# Shaping a minibinder against SdhE

Target, FAD assembly factor SdhE from Alphaproteobacteria: MAGHMNRELLLKEVKYRASYRGTLELDNVCRSLLPHLESLDDAELAAIAELLQQGENHLMSWLVEGGDVPEEWQLQVGLVRHFFKNRDKAVA

Starting binder, 89 residues: MTLDELIEELEKIAEKAEEKLGKESELVKRIRRAIAKGRIFKRLMEEGVDPEEAKEGIRMAYNKLRAYFRKDGSEAAKKAAKALDRFLA

Predicted complex (target, then binder):
């Protein structure tokens, strides 16, 4: 398992998907991930990448509008919401 | 069984399954998803982020994955299901 190669691609994918969303509100929530990406391991990054591949309407419902989150996404959504709630605090 | 022990066991199962089936195998992907869920759960608990929601989230996620593993029935899937059984017990 070549973690450093796989990790570079994962980082690029997550940075791209977090930075280019279809609405301002979703864009702001997803961009809150950016300061934390280097602290996430490969498994966490892969799981976040899978979440960010879901449809815009689903992500809006789950991350912005407070809709019910399917069980398969609850943990990832919880992490993203956490980063967004704490976006004004120092990154580490 | 602790969360750290579960994750370590699942990583060994995933490595062996990947050697046999390849990284694009749905079974391998599901085992690695269990690992990822555990690591995110660990982070949420360590940071005190809505711990009761995180506990419910991991339990629901692992119940769904365990059901998949039981249906798959392969040696790797049986080992993964048993590991999840021990953690959830």
């Amino acid at each position: 398992m070549a973690g450093h190669m796989n990790r570079e691609l994962l980082l690029k994918e997550v940075k791209y998907r977090a930075s280019y969303r279809g609405t301002l509100e979703l864009d702001n929530v997803c961009r809150s991930l950016l300061p934390h990406l280097e602290s996430l391991d490969d498994a966490e990054l892969a799981a976040i990448a899978e979440l960010l591949q879901q449809g815009e309407n689903h992500l809006m419902s789950w991350l912005v509008e407070g809709g019910d989150v399917p069980e398969e996404w609850q943990l990832q959504v919880g992490l993203v919401r956490h980063f967004f709630k704490n976006r004004d605090k120092a990154v580490a | 069984m602790t969360l750290d022990e579960l994750i370590e066991e699942l990583e060994k199962i995933a490595e062996k399954a990947e050697e046999k089936l390849g990284k694009e195998s749905e079974l391998v992907k599901r085992i690695r998803r269990a690992i990822a869920k555990g690591r995110i759960f660990k982070r949420l608990m360590e940071e005190g982020v809505d711990p009761e929601e995180a506990k419910e989230g991991i339990r629901m996620a692992y119940n769904k994955l365990r059901a998949y593993f039981r249906k798959d029935g392969s040696e790797a899937a049986k080992k993964a299901a048993k590991a999840l059984d021990r953690f959830l017990a």

The site combines a hydrophobic patch on the target (Leu40, Ala43, Leu75, Leu79) with an acidic rim (Asp41, Glu44, Glu50, Glu71, Glu72) and the polar Gln76 and His82. The starting binder meets it mainly through helix 2, with support from helix 3.

All structures and outcomes here are model predictions, not experimental results. Each round makes substitutions in the template, the best design so far, and is compared with it.

## Round 1: A36M and F41L

Q: Is the A36M, F41L variant worse at binding the target than the template?

A: Yes, it is predicted to be far worse. In the template, binder Ala36 rests against target Ala43, and binder Phe41 against target Leu75. The variant has no reliable docked position. Methionine may crowd a tight spot, or leucine may cover Leu75 less well than a ring; the pair cannot tell us which. The template stays.

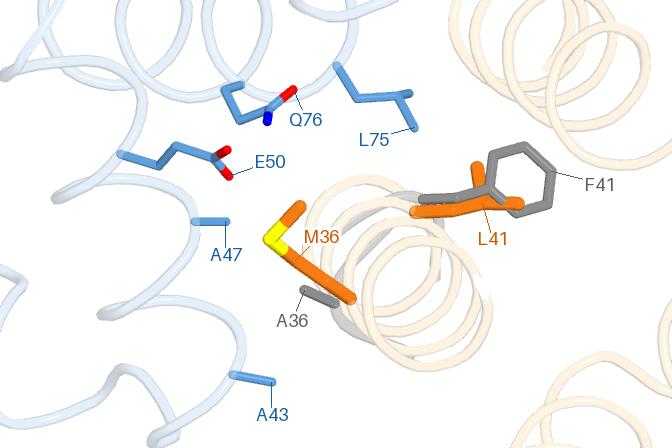
A36M and F41L near target Ala43 and Leu75, with old side chains gray, new ones orange and target residues blue. Throughout, dashed lines are the polar contacts of just the one model drawn; the description keeps to bonds found in a majority of the models.

## Round 2: R33L and I40R

Q: Predict the consequence of R33L and I40R for target engagement.

A: Much weaker predicted engagement, with no dependable placement on the target. Leucine cannot make binder Arg33's salt bridge to target Glu50. Binder Ile40 nestles among target Glu44, Leu75, Gln76 and Leu79, so arginine would push a long, charged side chain into a largely hydrophobic space. That is a plausible cause, though it is not isolated. Neither substitution is kept.

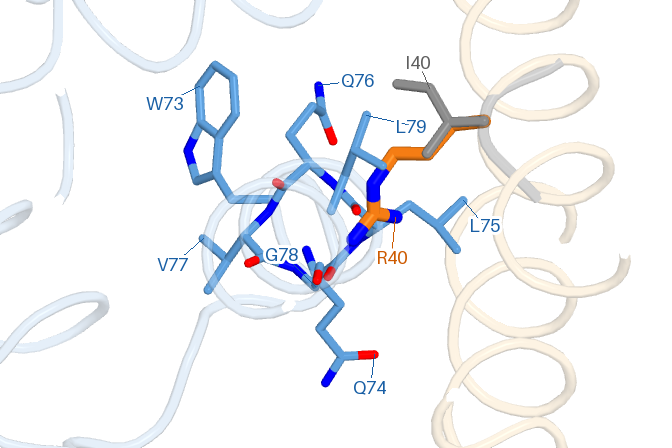
I40R, laid onto the earlier design's pose, near target Leu75, Gln76 and Leu79.

## Round 3: M60I

Q: What is the expected binding outcome of M60I?

A: Probably unchanged binding. On helix 3, binder Met60 leans on target Glu71, and isoleucine does the same. This contact apparently accepts either hydrophobic shape. The template keeps methionine.

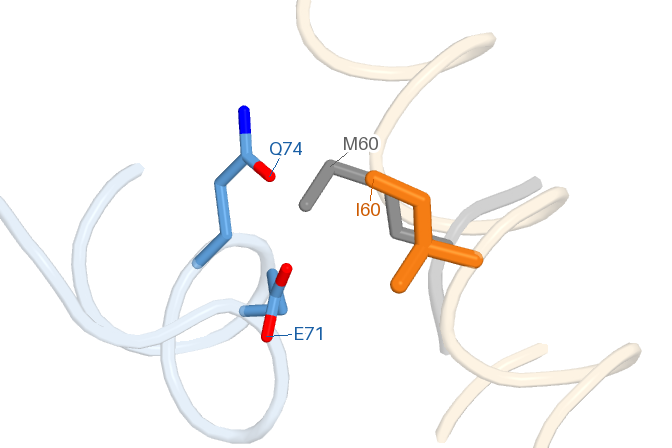
M60I beside target Glu71 and Gln74.

## Round 4: R39K

Q: Claim: the R39K variant is a better binder than the template. Agree or disagree?

A: Agree, it is predicted to bind better. Binder Arg39, on helix 2, forms a salt bridge with target Asp41 and lies against target Glu44. Lysine preserves both contacts and also packs against Asp41. Its slimmer tip may fit this acidic corner more closely while supplying the same charge. Lys39 enters the template.

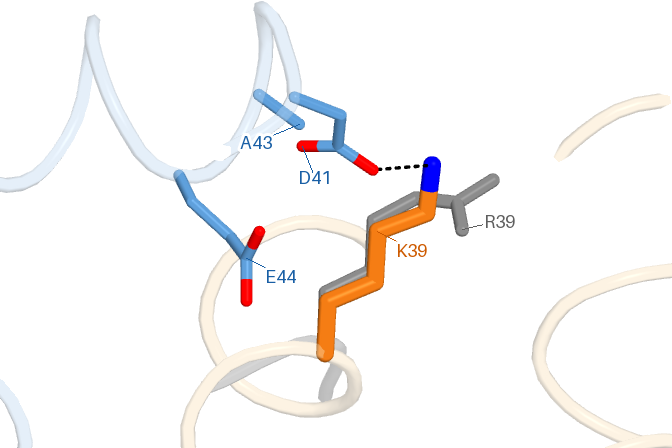
R39K beside target Asp41, Ala43 and Glu44.

## Round 5: K39R and E53V

Q: Sort K39R with E53V into one of three bins: stronger binder, weaker binder, or no change.

A: A weaker binder, by prediction. Restoring arginine at binder position 39 keeps the salt bridge to target Asp41 but gives up the added packing. Binder position 53, on helix 3, only grazes target Gln74 as either glutamate or valine. The reversal is consistent with round 4, although valine may contribute. The template stands.

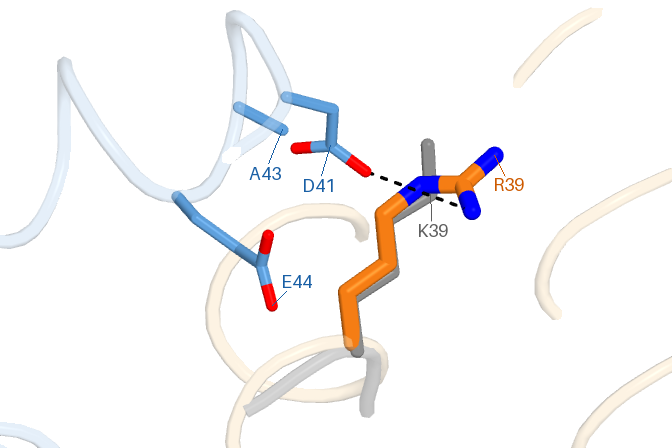
K39R beside target Asp41, Ala43 and Glu44.

## Round 6: K37N and A61V

Q: Rate K37N with A61V as a modification to the binder's binding.

A: Beneficial, most likely. Binder Lys37 hydrogen-bonds to target Gln76 and the backbone of target Glu72; asparagine loses both bonds but stays against target Leu75. On helix 3, binder Ala61 has no lasting contact, whereas valine brushes target Glu71, Glu72 and Leu75. Binder Glu53 also gains a salt bridge to target Arg81. A better fit around Leu75 might outweigh the lost bonds, but neither substitution can take sole credit. Both join the template.

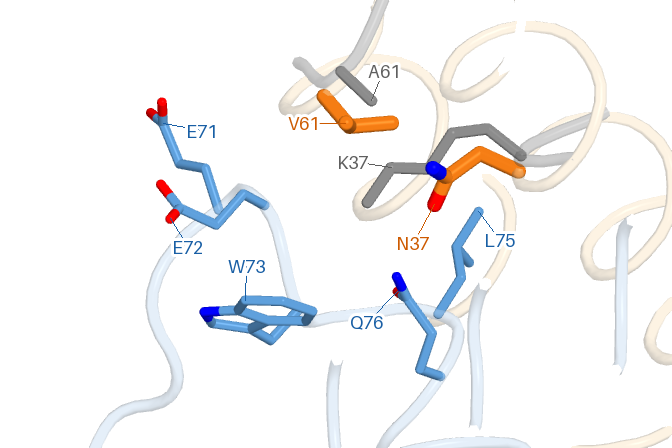
K37N and A61V near target Glu71, Glu72, Leu75 and Gln76.

## Round 7: R43N and G57L

Q: Is the R43N, G57L variant worse at binding the target than the template?

A: Yes, its modelled binding is worse. Binder Arg43 does three jobs on the target: a hydrogen bond to the Ser39 backbone, packing on Leu40 and a salt bridge with Glu44. The shorter, neutral asparagine offers only a hydrogen bond to Glu44. The binder's bridge to target Arg81 also disappears.

Leucine at binder position 57 presses on target Gln74 and Leu75, which glycine hardly reaches, and packing grows elsewhere on target Leu75 and His82. These gains may be too small to pay for losing the arginine. We keep the template.

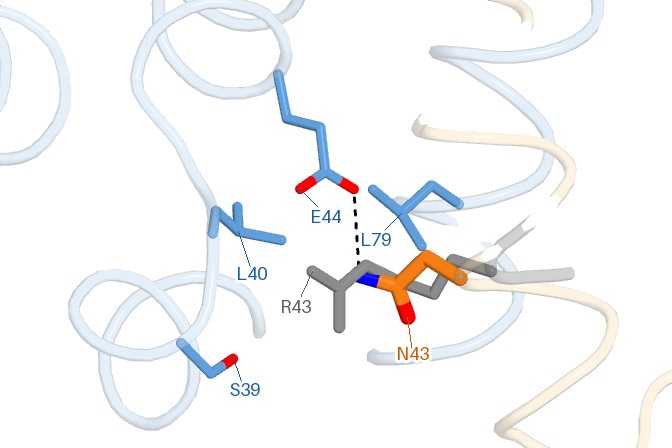
R43N near target Ser39, Leu40, Glu44 and Leu79.

## Round 8: G57Q and K64L

Q: Predict the consequence of G57Q and K64L for target engagement.

A: Probably stronger engagement. Glutamine gives binder position 57 a side chain that reaches target Gln74 and Leu75. Further along helix 3, leucine trades Lys64's salt bridge with target Glu72 for packing on target Glu71. Binder Ile40 gains contact with target Gln76, and binder Phe41 with target Leu75, while the bridge to target Arg81 is lost.

Closer packing seems to be worth more than these exposed charge pairs, though the two substitutions remain unseparated. Both are carried forward.

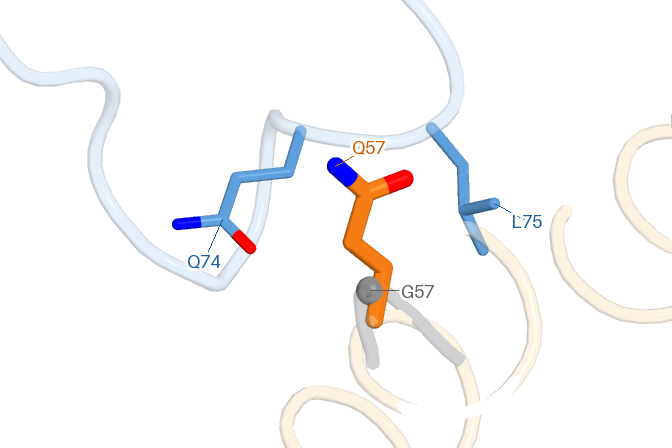
G57Q beside target Gln74 and Leu75.

## Round 9: K55R

Q: What is the expected binding outcome of K55R?

A: About the same predicted binding. Binder position 55 lies on helix 3, but neither side chain stays in touch with the target, and the charge is conserved. Lysine remains.

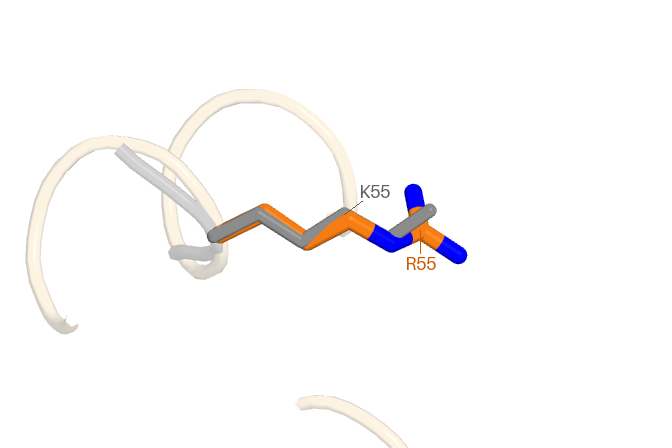
K55R, with no target residue close enough to be drawn.

## Round 10: N37L and I40F

Q: Claim: the N37L, I40F variant is a better binder than the template. Agree or disagree?

A: Disagree; it is predicted to bind far worse, and no trustworthy complex emerges. In the template, binder Asn37 and Ile40 both lie against target Leu75, with Ile40 also meeting target Glu44, Gln76 and Leu79. A rigid aromatic ring may be too bulky there. This would fit round 2, although Leu37 could also be responsible. Both substitutions are dropped.

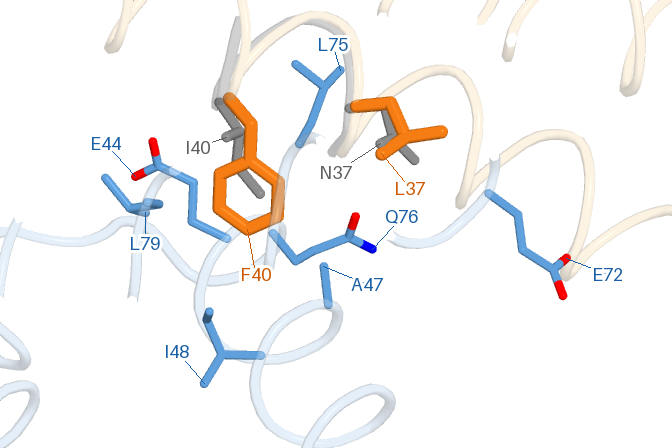
N37L and I40F near target Glu44, Leu75, Gln76 and Leu79.

## Round 11: R33D and K39R

Q: Sort R33D with K39R into one of three bins: stronger binder, weaker binder, or no change.

A: No real change is predicted. Binder Arg33 now bridges to target Glu50 and Glu72; aspartate loses both and puts a negative charge near Glu50. Arginine at binder position 39 retains the bridge to target Asp41 but loses lysine's packing on target Asp41 and Glu44.

The contacts do not explain the tie. It suggests that Arg33 is dispensable here and that lysine's advantage at 39 depends on context. The template is unchanged.

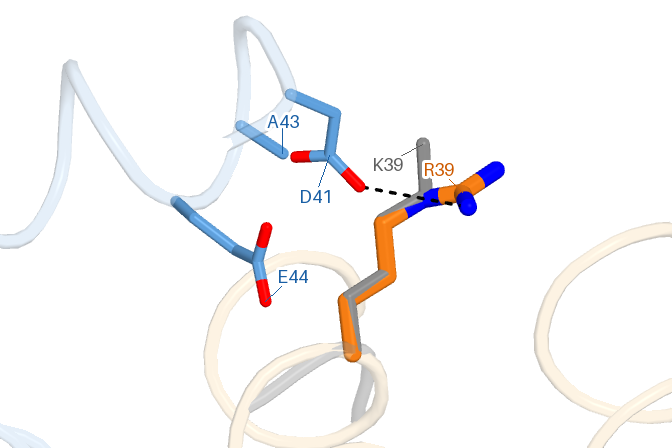
K39R beside target Asp41, Ala43 and Glu44.

## Round 12: A36F and V49Y

Q: Rate A36F with V49Y as a modification to the binder's binding.

A: Very harmful, according to the prediction. Phenylalanine at binder position 36 spreads from target Ala43 onto Ala46 and Ala47. In the binder's loop, tyrosine keeps Val49's contact with target His82. Binder Arg43 gains packing on target Glu44 and Leu79, but binder Lys39 loses its packing on target Asp41 and Glu44.

More contact need not mean a better fit. As in round 1, bulk at 36 may disturb how the helices meet, though tyrosine cannot be cleared. Neither is adopted.

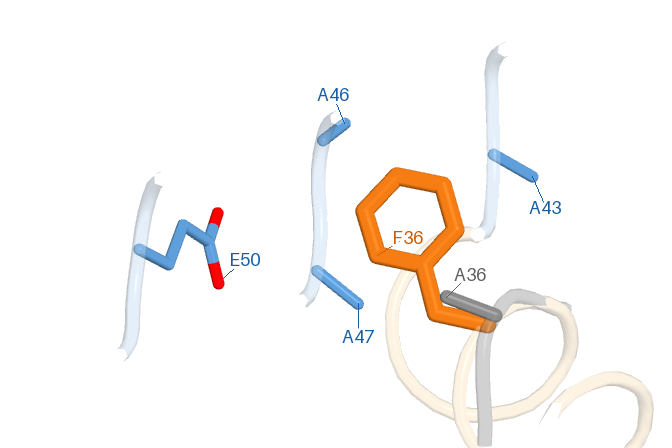
A36F near target Ala43, Ala46, Ala47 and Glu50.

## Round 13: K23S and V61I

Q: Is the K23S, V61I variant worse at binding the target than the template?

A: No, it is predicted to be equivalent. Binder position 23, in a loop, has no steady target contact with either residue. Isoleucine at binder position 61 turns valine's glancing contacts into packing on target Glu72. There seems to be room for the extra carbon, but little reward. The template stays.

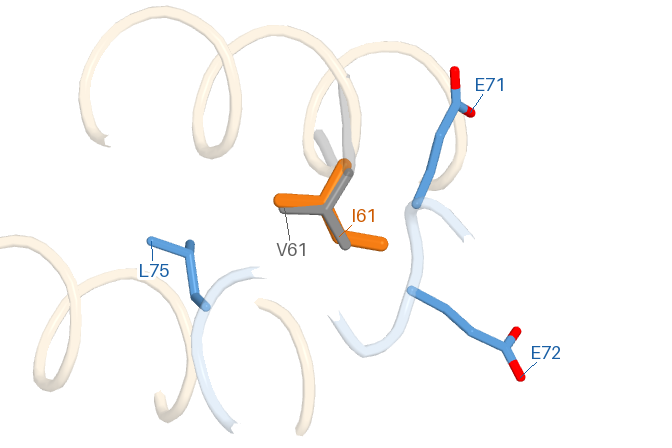
V61I near target Glu71, Glu72 and Leu75.

## Round 14: I35L and E47A

Q: Predict the consequence of I35L and E47A for target engagement.

A: Probably no change in engagement. On helix 2, Leu35 settles against target Ala43, which Ile35 only skims, while Ala47 gives up binder Glu47's hydrogen bond to target His82. Binder Arg33 gains packing on target Trp73, and binder Ile40 loses it on target Glu44. The changes may cancel, or each may matter little. Neither substitution is retained.

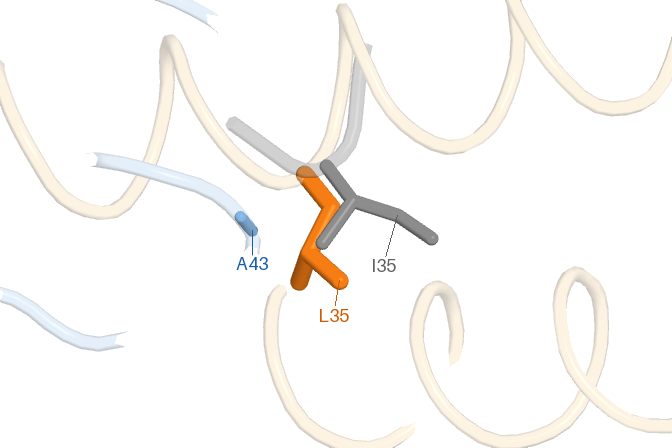
I35L beside target Ala43.

## Round 15: K23D

Q: What is the expected binding outcome of K23D?

A: Probably unchanged binding. The charge reverses, but this binder loop position still makes no sustained contact with the target, which likely explains its tolerance. Lys23 stays.

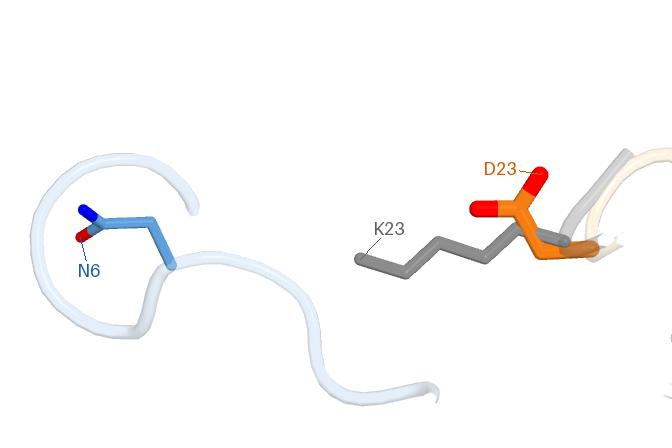
K23D with target Asn6.

## Round 16: Q57E and M60W

Q: Claim: the Q57E, M60W variant is a better binder than the template. Agree or disagree?

A: Disagree; its computed binding is about equal. Glutamate at binder position 57 has nearly glutamine's shape and lies against the same target residues, Gln74 and Leu75. Tryptophan at binder position 60 meets target Glu71, as methionine and isoleucine do. This edge appears to tolerate both charge and bulk. The template holds.

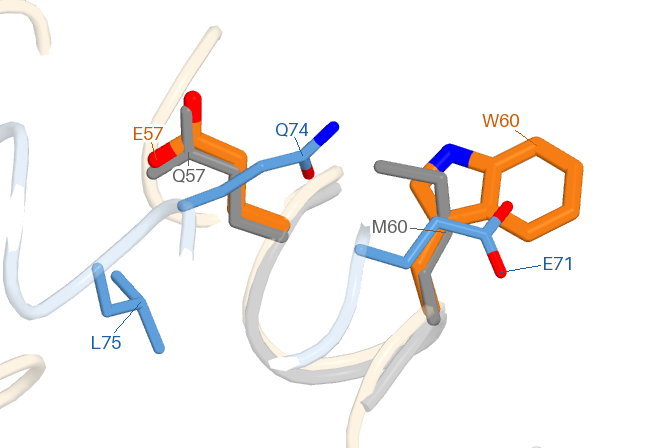
Q57E and M60W near target Glu71, Gln74 and Leu75.

## Round 17: L64P

Q: Sort L64P into one of three bins: stronger binder, weaker binder, or no change.

A: No change is the prediction. Proline at binder position 64 scarcely reaches target Glu71, where leucine packs. Binder Leu44 and Glu47 gain packing on target His82, and binder Met60 on target Gln74, while binder Ile40 loses it on target Gln76. Proline usually strains a helix, yet small adjustments may compensate here. Leu64 remains, though its contact looks optional.

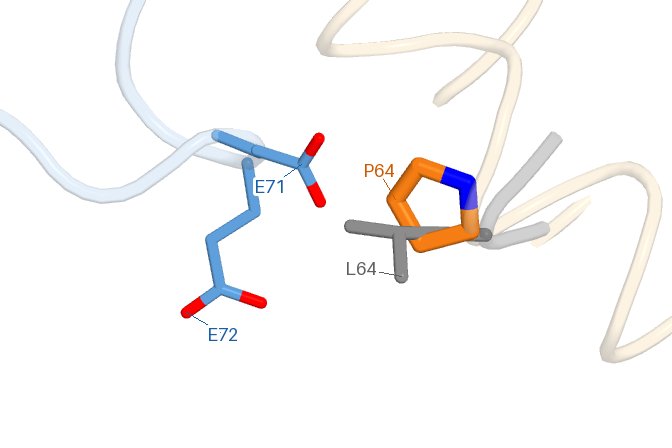
L64P near target Glu71 and Glu72.

## The best design and what SdhE wants

The round 8 template is the best overall, carrying K37N, R39K, G57Q, A61V and K64L. It is predicted to bind far better than the starting design, with a confidently modelled interface.

Final binder: MTLDELIEELEKIAEKAEEKLGKESELVKRIRRAIANGKIFKRLMEEGVDPEEAKEQIRMVYNLLRAYFRKDGSEAAKKAAKALDRFLA

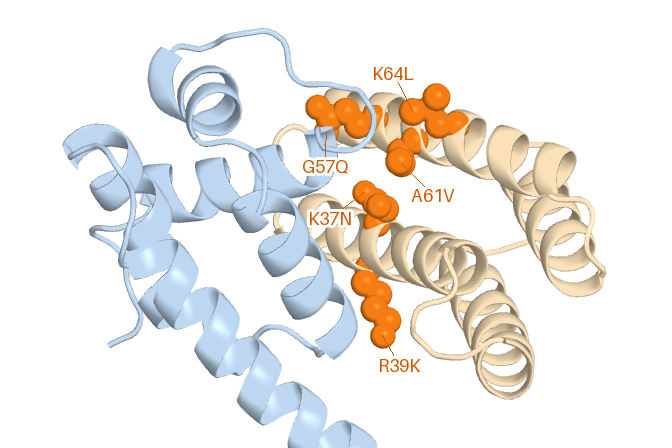
The whole final complex, with the target pale blue, the binder pale orange and side chains that differ from the start shown as orange spheres.

The predictions favor a closely fitted hydrophobic center. Binder Ile40, Phe41, Leu44 and Ile58 cover target Leu75 and Leu79, Asn37 sits beside them, and small Ala36 faces target Ala43. Along the target's acidic rim, they favor positive side chains at binder positions 39 and 43: lysine against Asp41, and arginine reaching Glu44 and the Ser39 backbone.

On helix 3, the favored design has a side chain at 57 long enough to reach target Gln74 and Leu75, and a modest hydrophobic residue at 61. Binder positions 23, 55, 60 and 64 tolerate the alternatives tried, and the polar contacts from 33 and 47 appear negotiable.

The predictions chiefly discourage enlarging binder Ala36, putting charge or an aromatic ring in place of Ile40, and shortening Arg43. Each warning comes from paired substitutions, so each remains an inference.